# Reviewing a helical minibinder against a Treponema HMA2 domain-containing protein

Target, an HMA2 domain-containing protein from Treponema sp. (possibly a single domain of it): MIITSFIPGRVRLRAKIFTDAELYVRAESIFKNSFGNAIKNYEYNPLNGSILIEYDSTKIPLENLMLRQDFFKKLNYQAEHFSAKNRDVIVTMLDELEKLLKEL

Starting binder, 63 residues: GPPTPEERAEVKAAEEKEFLYFLYALKGPQYFASGDEEKIRLYYRAKREYRRMQRRVRRIRAQ

Here is the predicted structure of the unmutated complex.
Amino acid sequence: MIITSFIPGRVRLRAKIFTDAELYVRAESIFKNSFGNAIKNYEYNPLNGSILIEYDSTKIPLENLMLRQDFFKKLNYQAEHFSAKNRDVIVTMLDELEKLLKEL
Amino acid sequence: GPPTPEERAEVKAAEEKEFLYFLYALKGPQYFASGDEEKIRLYYRAKREYRRMQRRVRRIRAQ
């Protein structure tokens, strides 16, 4: 995952996994279920796997996310190296992500 | 050409820092609302460091 731009309250992300329609739909569902109340605007570009998010930072549990940084580092490694070979690993990690975010 | 061992270590270190920079990006509104010059400086430093890191990684991967 690459942060292609950020300013206060707005980030743009790009990741190869977001060009896979099934993985994107799963990731979007997890993200919106967990942080939907923090989102002010959300735009998705399937052609390049880019997501623009405008957000309310007071509604994001940043400290709790930091406590789980080892999981997010591992997920990012798999996403950076996305291919047919690790697709099933990423699906499993998205299921783990959903459980993790419900516990926050 | 293929990356050297040192260049592979640089890429790995950058990948490990990606989430921390994402958290810094998300903290922007709180840092600016605080009016704390040190926090605002840290935000801009993190943004500058992140862009430098990503440019370096992109160059290594494209060689």

The site on the target combined strand residues, including Ile3, Phe6 and Tyr55, with loops at Pro8 and Ser57 and a helical surface running from Leu62 to His81. The binder's first helix lay against all three regions, while its second mainly met the N-terminal strand.

All structures and effects on binding described here were computed, and none was measured. Each variant was built on the best design so far, the incumbent, and compared with it.

## The N-terminal strand and the rim near Glu80

The first variant changed binder glutamate 18 to asparagine. The glutamate had rested against the target's Met1 and Asn76, close to the like charge of its Glu80. The mutation was predicted to destabilize the complex. Asn18 formed a hydrogen bond to Glu80 but gave up the packing, which suggests that reach mattered more than relief from repulsion.

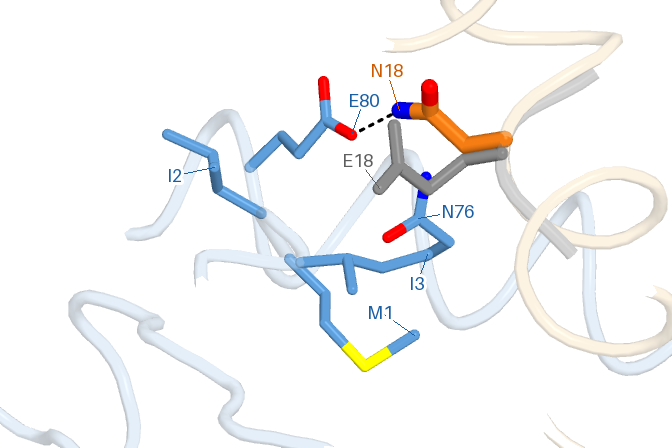
Glutamate 18 to asparagine near target Met1, Asn76 and Glu80, with the old side chain gray, the new one orange and target residues blue. The close-ups each come from a single predicted structure, whose polar contacts are dashed; the discussion ignores those that don't recur across predictions.

Next came lysine 47 to phenylalanine, in the second helix. The lysine had lain against target Phe6 and hydrogen-bonded to its backbone. A less stable complex was predicted. The new ring still touched Phe6 but could not donate a hydrogen bond, a plausible source of the loss.

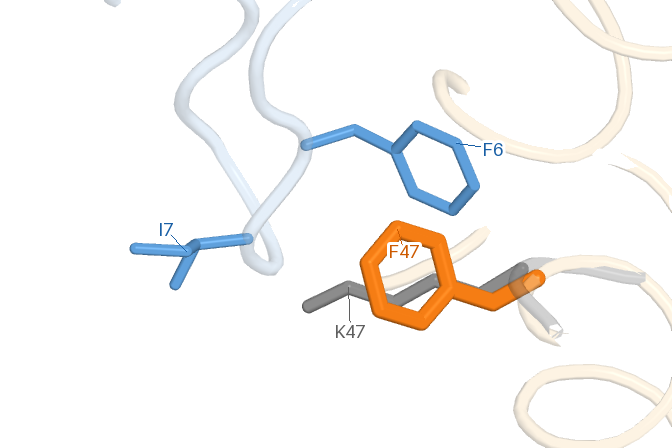
Lysine 47 to phenylalanine beside target Phe6 and Ile7.

Further along that helix, glutamine 54 to arginine replaced a residue that only grazed target Ile2. This was predicted to stabilize the complex, and the variant became the incumbent. Arg54 packed against Ile2, probably helped by its longer aliphatic stem, and binder Leu26 gained contact with target Val11.

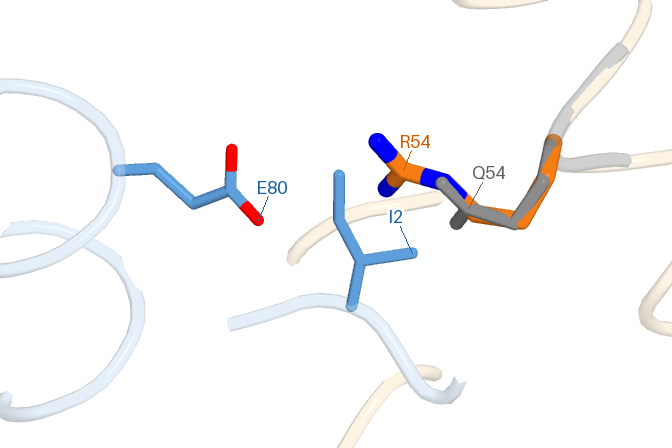
Glutamine 54 to arginine with target Ile2 and Glu80.

Glutamate 16 to aspartate was paired with alanine 46 to methionine. Glu16 had brushed target Lys73, and Ala46 had no lasting target contact. The pair was predicted to stabilize the complex further, and both mutations were carried forward. Neither position changed its contacts, so the gain was unexplained and could not be assigned to either.

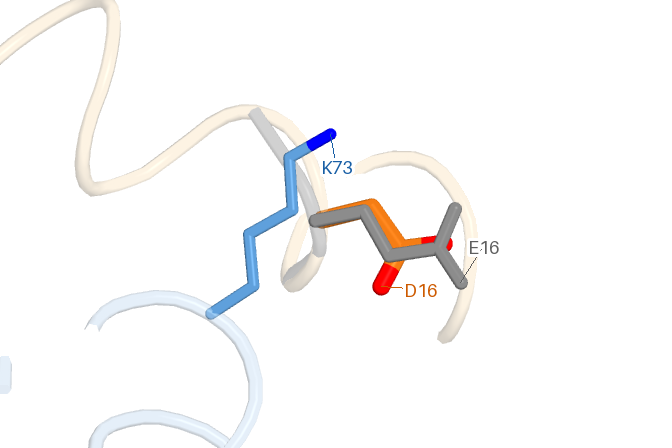
Glutamate 16 to aspartate near target Lys73.

Another variant combined tyrosine 21 to methionine with arginine 54 to histidine. The tyrosine had skimmed target Ile3, while the arginine leaned on Ile2. Predicted stability fell sharply. His54 still met Ile2, but Met21 made no steady contact, and binder Glu18 and Phe19 lost packing. The first helix may have shifted, through either mutation.

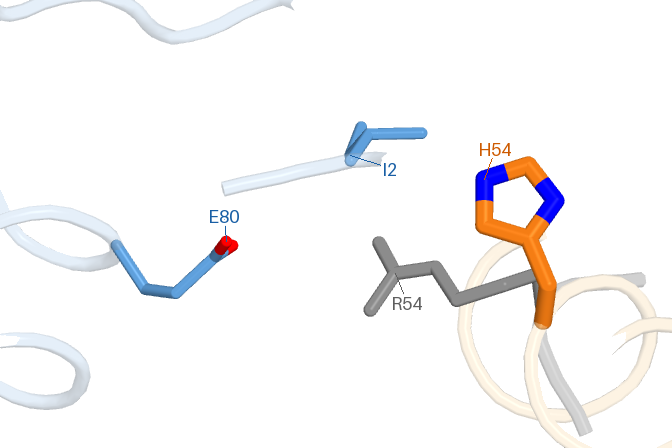
Arginine 54 to histidine with target Ile2 and Glu80.

## The first helix against the strands and loops

Glutamate 18 to isoleucine was tested with alanine 25 to methionine. Glu18 had covered target Met1 and Asn76, and Ala25 had touched Phe6 and made a backbone hydrogen bond to Tyr55. Together the mutations were predicted to destabilize the complex greatly. Ile18 hardly reached its neighbors, and Met25 kept Phe6 but lost the Tyr55 bond. Poor reach at one position and crowding at the other could both have contributed.

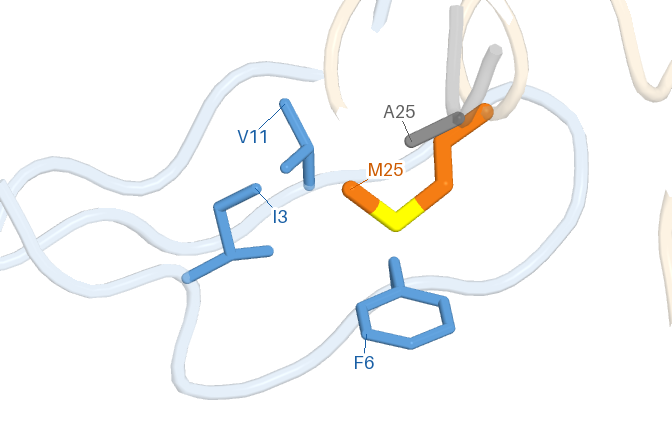
Alanine 25 to methionine among target Ile3, Phe6 and Val11.

Proline 29 to phenylalanine altered a residue nestled among the target's Pro8, Gly9, Tyr55 and Ser57. The prediction was a much less stable complex. Phe29 retained only Pro8 and Ser57, and binder Leu26 left target Val11. The recess apparently fitted proline's compact ring better than an aromatic one.

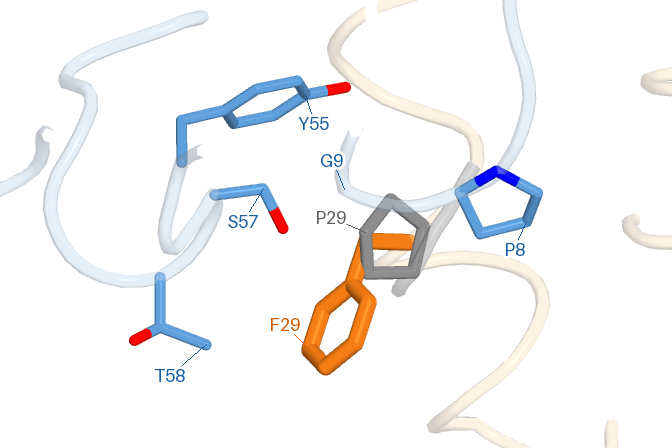
Proline 29 to phenylalanine among target Pro8, Gly9, Tyr55 and Ser57.

Proline 29 to alanine, in the same recess, came with phenylalanine 22 to proline. Phe22 had packed against target Met1, Ile3 and Leu13. Severe destabilization was predicted, and the binder found no reliable placement, so new contacts could not be read. A mid-helix proline may have distorted the backbone, but the mutations were not separated.

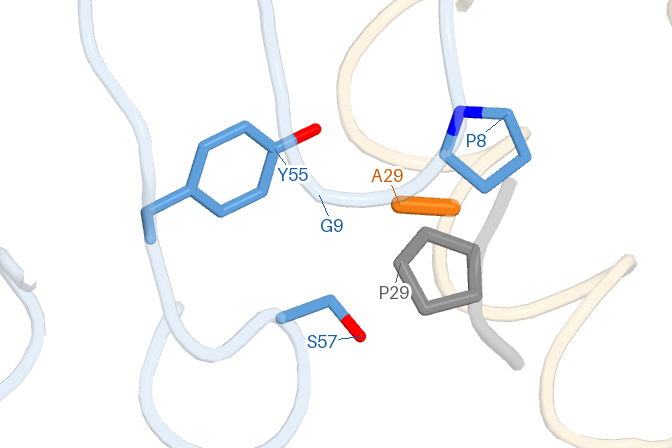
Proline 29 to alanine with target Pro8, Gly9, Tyr55 and Ser57.

## The helical surface and the first helix's hydrophobic contacts

Leucine 20 to phenylalanine enlarged a side chain resting on target Met66. Predicted stability was essentially unchanged, and the incumbent stayed. The ring only grazed Met66, suggesting that this contact contributed little.

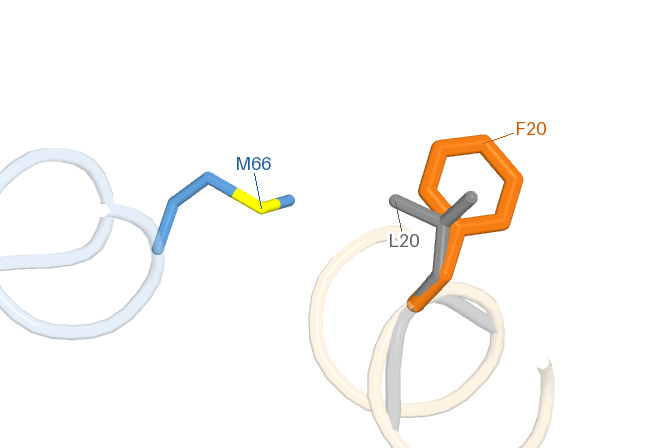
Leucine 20 to phenylalanine beside target Met66.

Near the binder's C-terminus, arginine 59 to glutamate accompanied arginine 61 to lysine. Arg59 had no regular partner, whereas Arg61 formed a salt bridge with target Glu80. The pair was predicted to leave the complex about as stable as before and was not kept. Neither new residue held a target contact, so the bridge appeared dispensable.

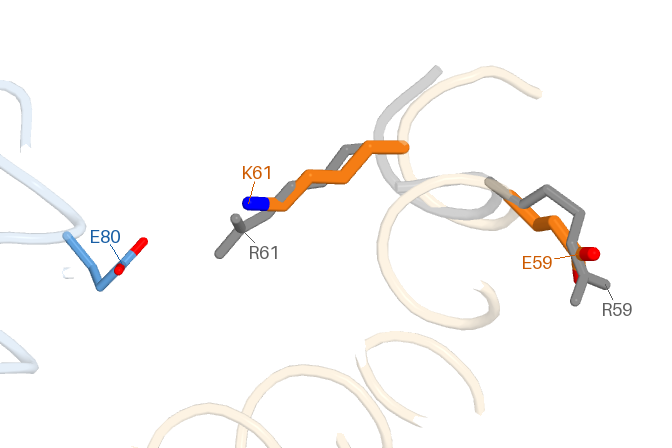
Arginine 61 to lysine and arginine 59 to glutamate, with target Glu80.

Proline 29 to valine was combined with phenylalanine 32 to methionine. Both original residues had touched target Pro8, the proline also reaching Gly9, Tyr55 and Ser57. This variant was predicted to destabilize the complex strongly. Met32 preserved its contact, while Val29 kept only Pro8, making a poor fit in the recess the likelier cause.

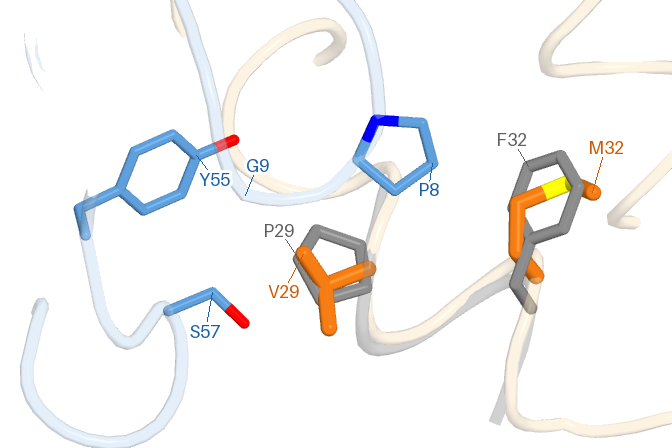
Proline 29 to valine and phenylalanine 32 to methionine, with target Pro8, Gly9, Tyr55 and Ser57.

Phenylalanine 32 to methionine, beside target Pro8, was then paired with phenylalanine 22 to leucine, at the patch formed by target Met1, Ile3 and Leu13. Little change in stability was predicted, and neither mutation was adopted. Leu22 held only Ile3, Met32 still met Pro8, and binder Gln30 hydrogen-bonded to target Ser57. The apparent tolerance of Met32 pointed again to Val29 in the preceding variant.

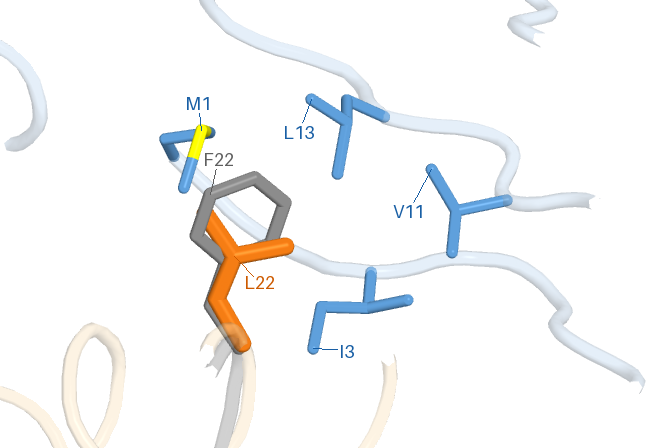
Phenylalanine 22 to leucine among target Met1, Ile3, Val11 and Leu13.

Phenylalanine 19 to leucine shrank a side chain that spanned the target's Leu65, Gln69 and Phe72. It was predicted to destabilize the complex. Leu19 no longer reached Leu65, and binder Leu20 lost target Met66. This surface seemed to need the breadth of the aromatic ring.

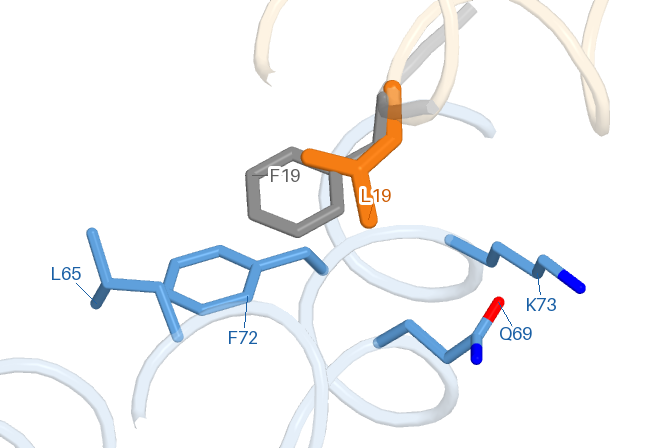
Phenylalanine 19 to leucine against target Leu65, Gln69 and Phe72.

## The second helix and its neighbors

Lysine 47 to arginine and arginine 54 to methionine changed the residues holding target Phe6 and Ile2, respectively. A large loss of stability was predicted. Arg47 kept both the packing and the backbone hydrogen bond, but Met54 scarcely touched Ile2, and binder Glu15 and Glu18 lost packing. Removing Arg54 was a plausible cause, although Arg47 could not be cleared.

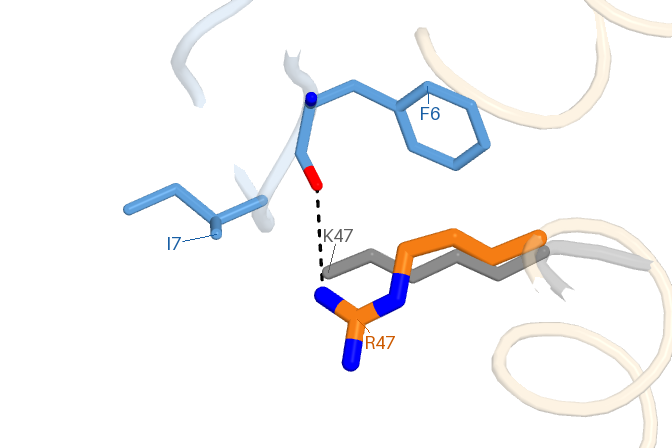
Lysine 47 to arginine beside target Phe6 and Ile7.

Phenylalanine 19 to leucine returned alongside lysine 47 to valine. The phenylalanine had covered target Leu65, Gln69 and Phe72, and the lysine had bonded to the Phe6 backbone. The pair was predicted to destabilize the complex heavily. Leu19 again missed Leu65, while Val47 touched Phe6 without a hydrogen bond. Since Leu19 alone had cost less, Val47 probably added to the damage.

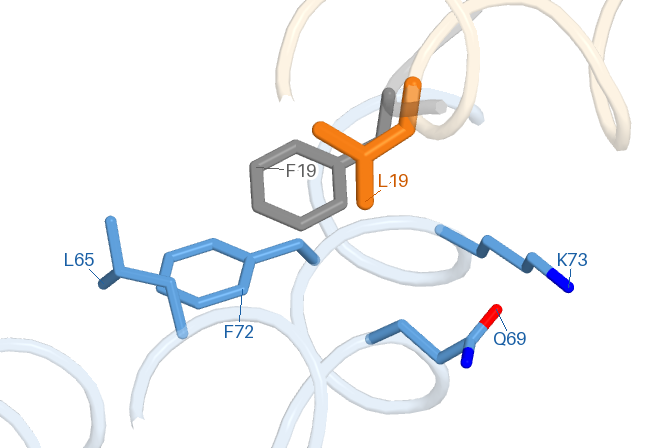
Phenylalanine 19 to leucine with target Leu65, Gln69, Phe72 and Lys73.

Glutamate 37 to proline affected a residue with no steady target contact. The predicted effect was negligible, and the incumbent remained. Pro37 also stayed clear of the target, and its place near the start of the second helix probably made proline tolerable.

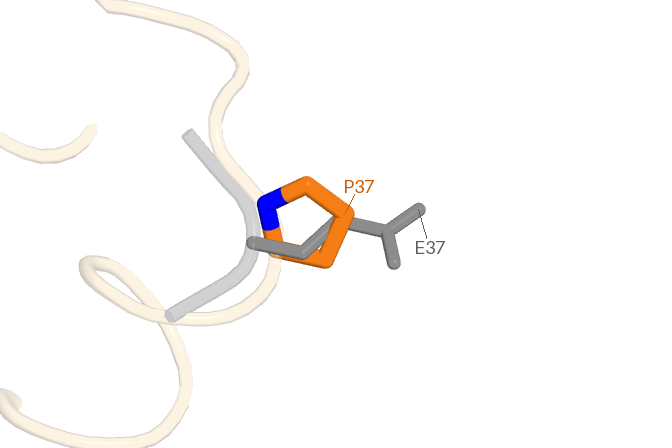
Glutamate 37 to proline, with no target residue close enough to draw.

Arginine 61 to asparagine replaced the salt-bridge partner of target Glu80. The complex was predicted to be about equally stable, and the mutation was not retained. Asn61 made no persistent contact, supporting the view that this bridge added little.

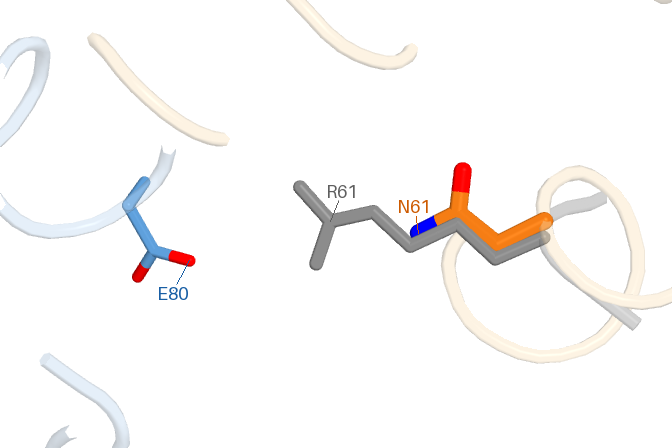
Arginine 61 to asparagine with target Glu80.

## Around target Tyr55, Leu62 and Ile3

Leucine 26 to phenylalanine was tried with glutamine 30 to valine. Leu26 had sat among target Val11, Tyr55 and Leu62, with a backbone hydrogen bond to Tyr55, while Gln30 lightly touched Ser57, Thr58 and Leu62. The variant was predicted to destabilize the complex severely, and no trustworthy bound arrangement emerged. Phe26 may have overfilled its pocket, but that remained conjecture.

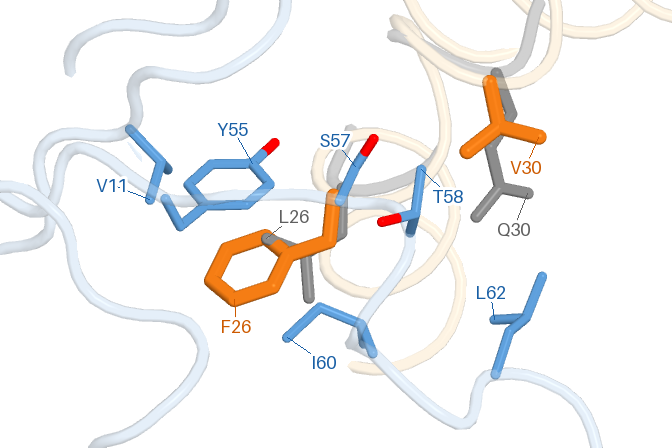
Leucine 26 to phenylalanine and glutamine 30 to valine, with target Val11, Tyr55, Ser57, Thr58 and Leu62.

Leucine 23 to methionine was joined by tyrosine 50 to phenylalanine. Leu23 had contacted target Leu65 and Met66, and Tyr50 had packed against Ile3 and hydrogen-bonded to its backbone. Predicted stability hardly moved, so the incumbent stood. Met23 added target Leu62, and Phe50 traded the hydrogen bond for packing with Met1, Thr4 and Phe6. Binder Glu18 gained bonds to the strand's backbone while Leu20 and Phe22 lost contacts, so gains and losses may have cancelled.

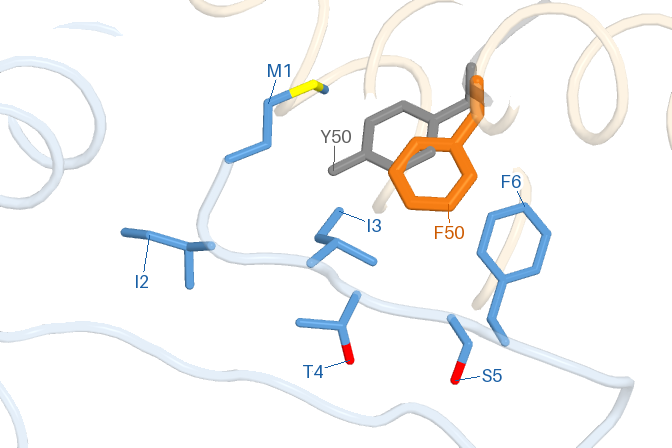
Tyrosine 50 to phenylalanine along target Met1 to Phe6.

## What the target favors

The best design carried glutamine 54 to arginine, glutamate 16 to aspartate and alanine 46 to methionine. It was predicted to form a much more stable complex than the starting binder, with a confidently modelled interface.

Final binder: GPPTPEERAEVKAAEDKEFLYFLYALKGPQYFASGDEEKIRLYYRMKREYRRMRRRVRRIRAQ

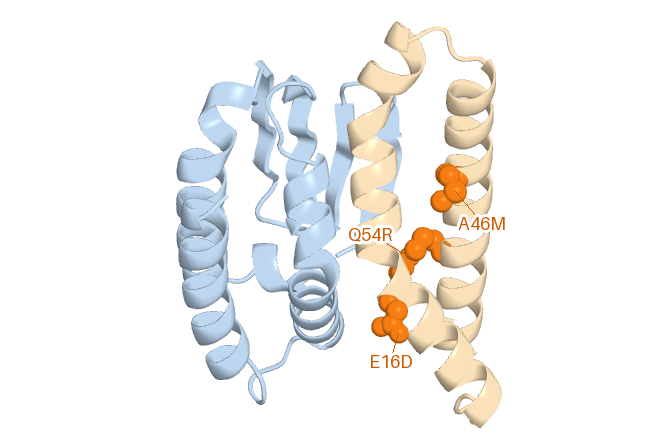
The final complex, with the target pale blue, the binder pale orange and side chains that differ from the start as orange spheres.

On the binder's first helix, the predictions favored nonpolar side chains closely matched to the available space: a broad Phe19 over target Leu65 and Phe72, and a compact Pro29 between the target's loops. Ala25 and Leu26, both bonded through their backbones to target Tyr55, looked best left at their size, though each was changed only in a pair. Glu18 was preferred to shorter residues despite the target's nearby Glu80.

On the second helix, the predictions favored long side chains along the target's N-terminal strand, with Arg54 against Ile2 and Lys47 donating a hydrogen bond to the Phe6 backbone. Asp16 and Met46 helped as a pair, for reasons the contacts did not reveal.

Binder positions 20, 37 and 61 tolerated the replacements tried, as did 22, 23, 32 and 50 with hydrophobic substitutions made in pairs. The predictions argued against replacing Pro29, shrinking Phe19, making position 47 nonpolar or giving up Arg54. More tentatively, they argued against added bulk beside target Tyr55 and a proline in the middle of the first helix.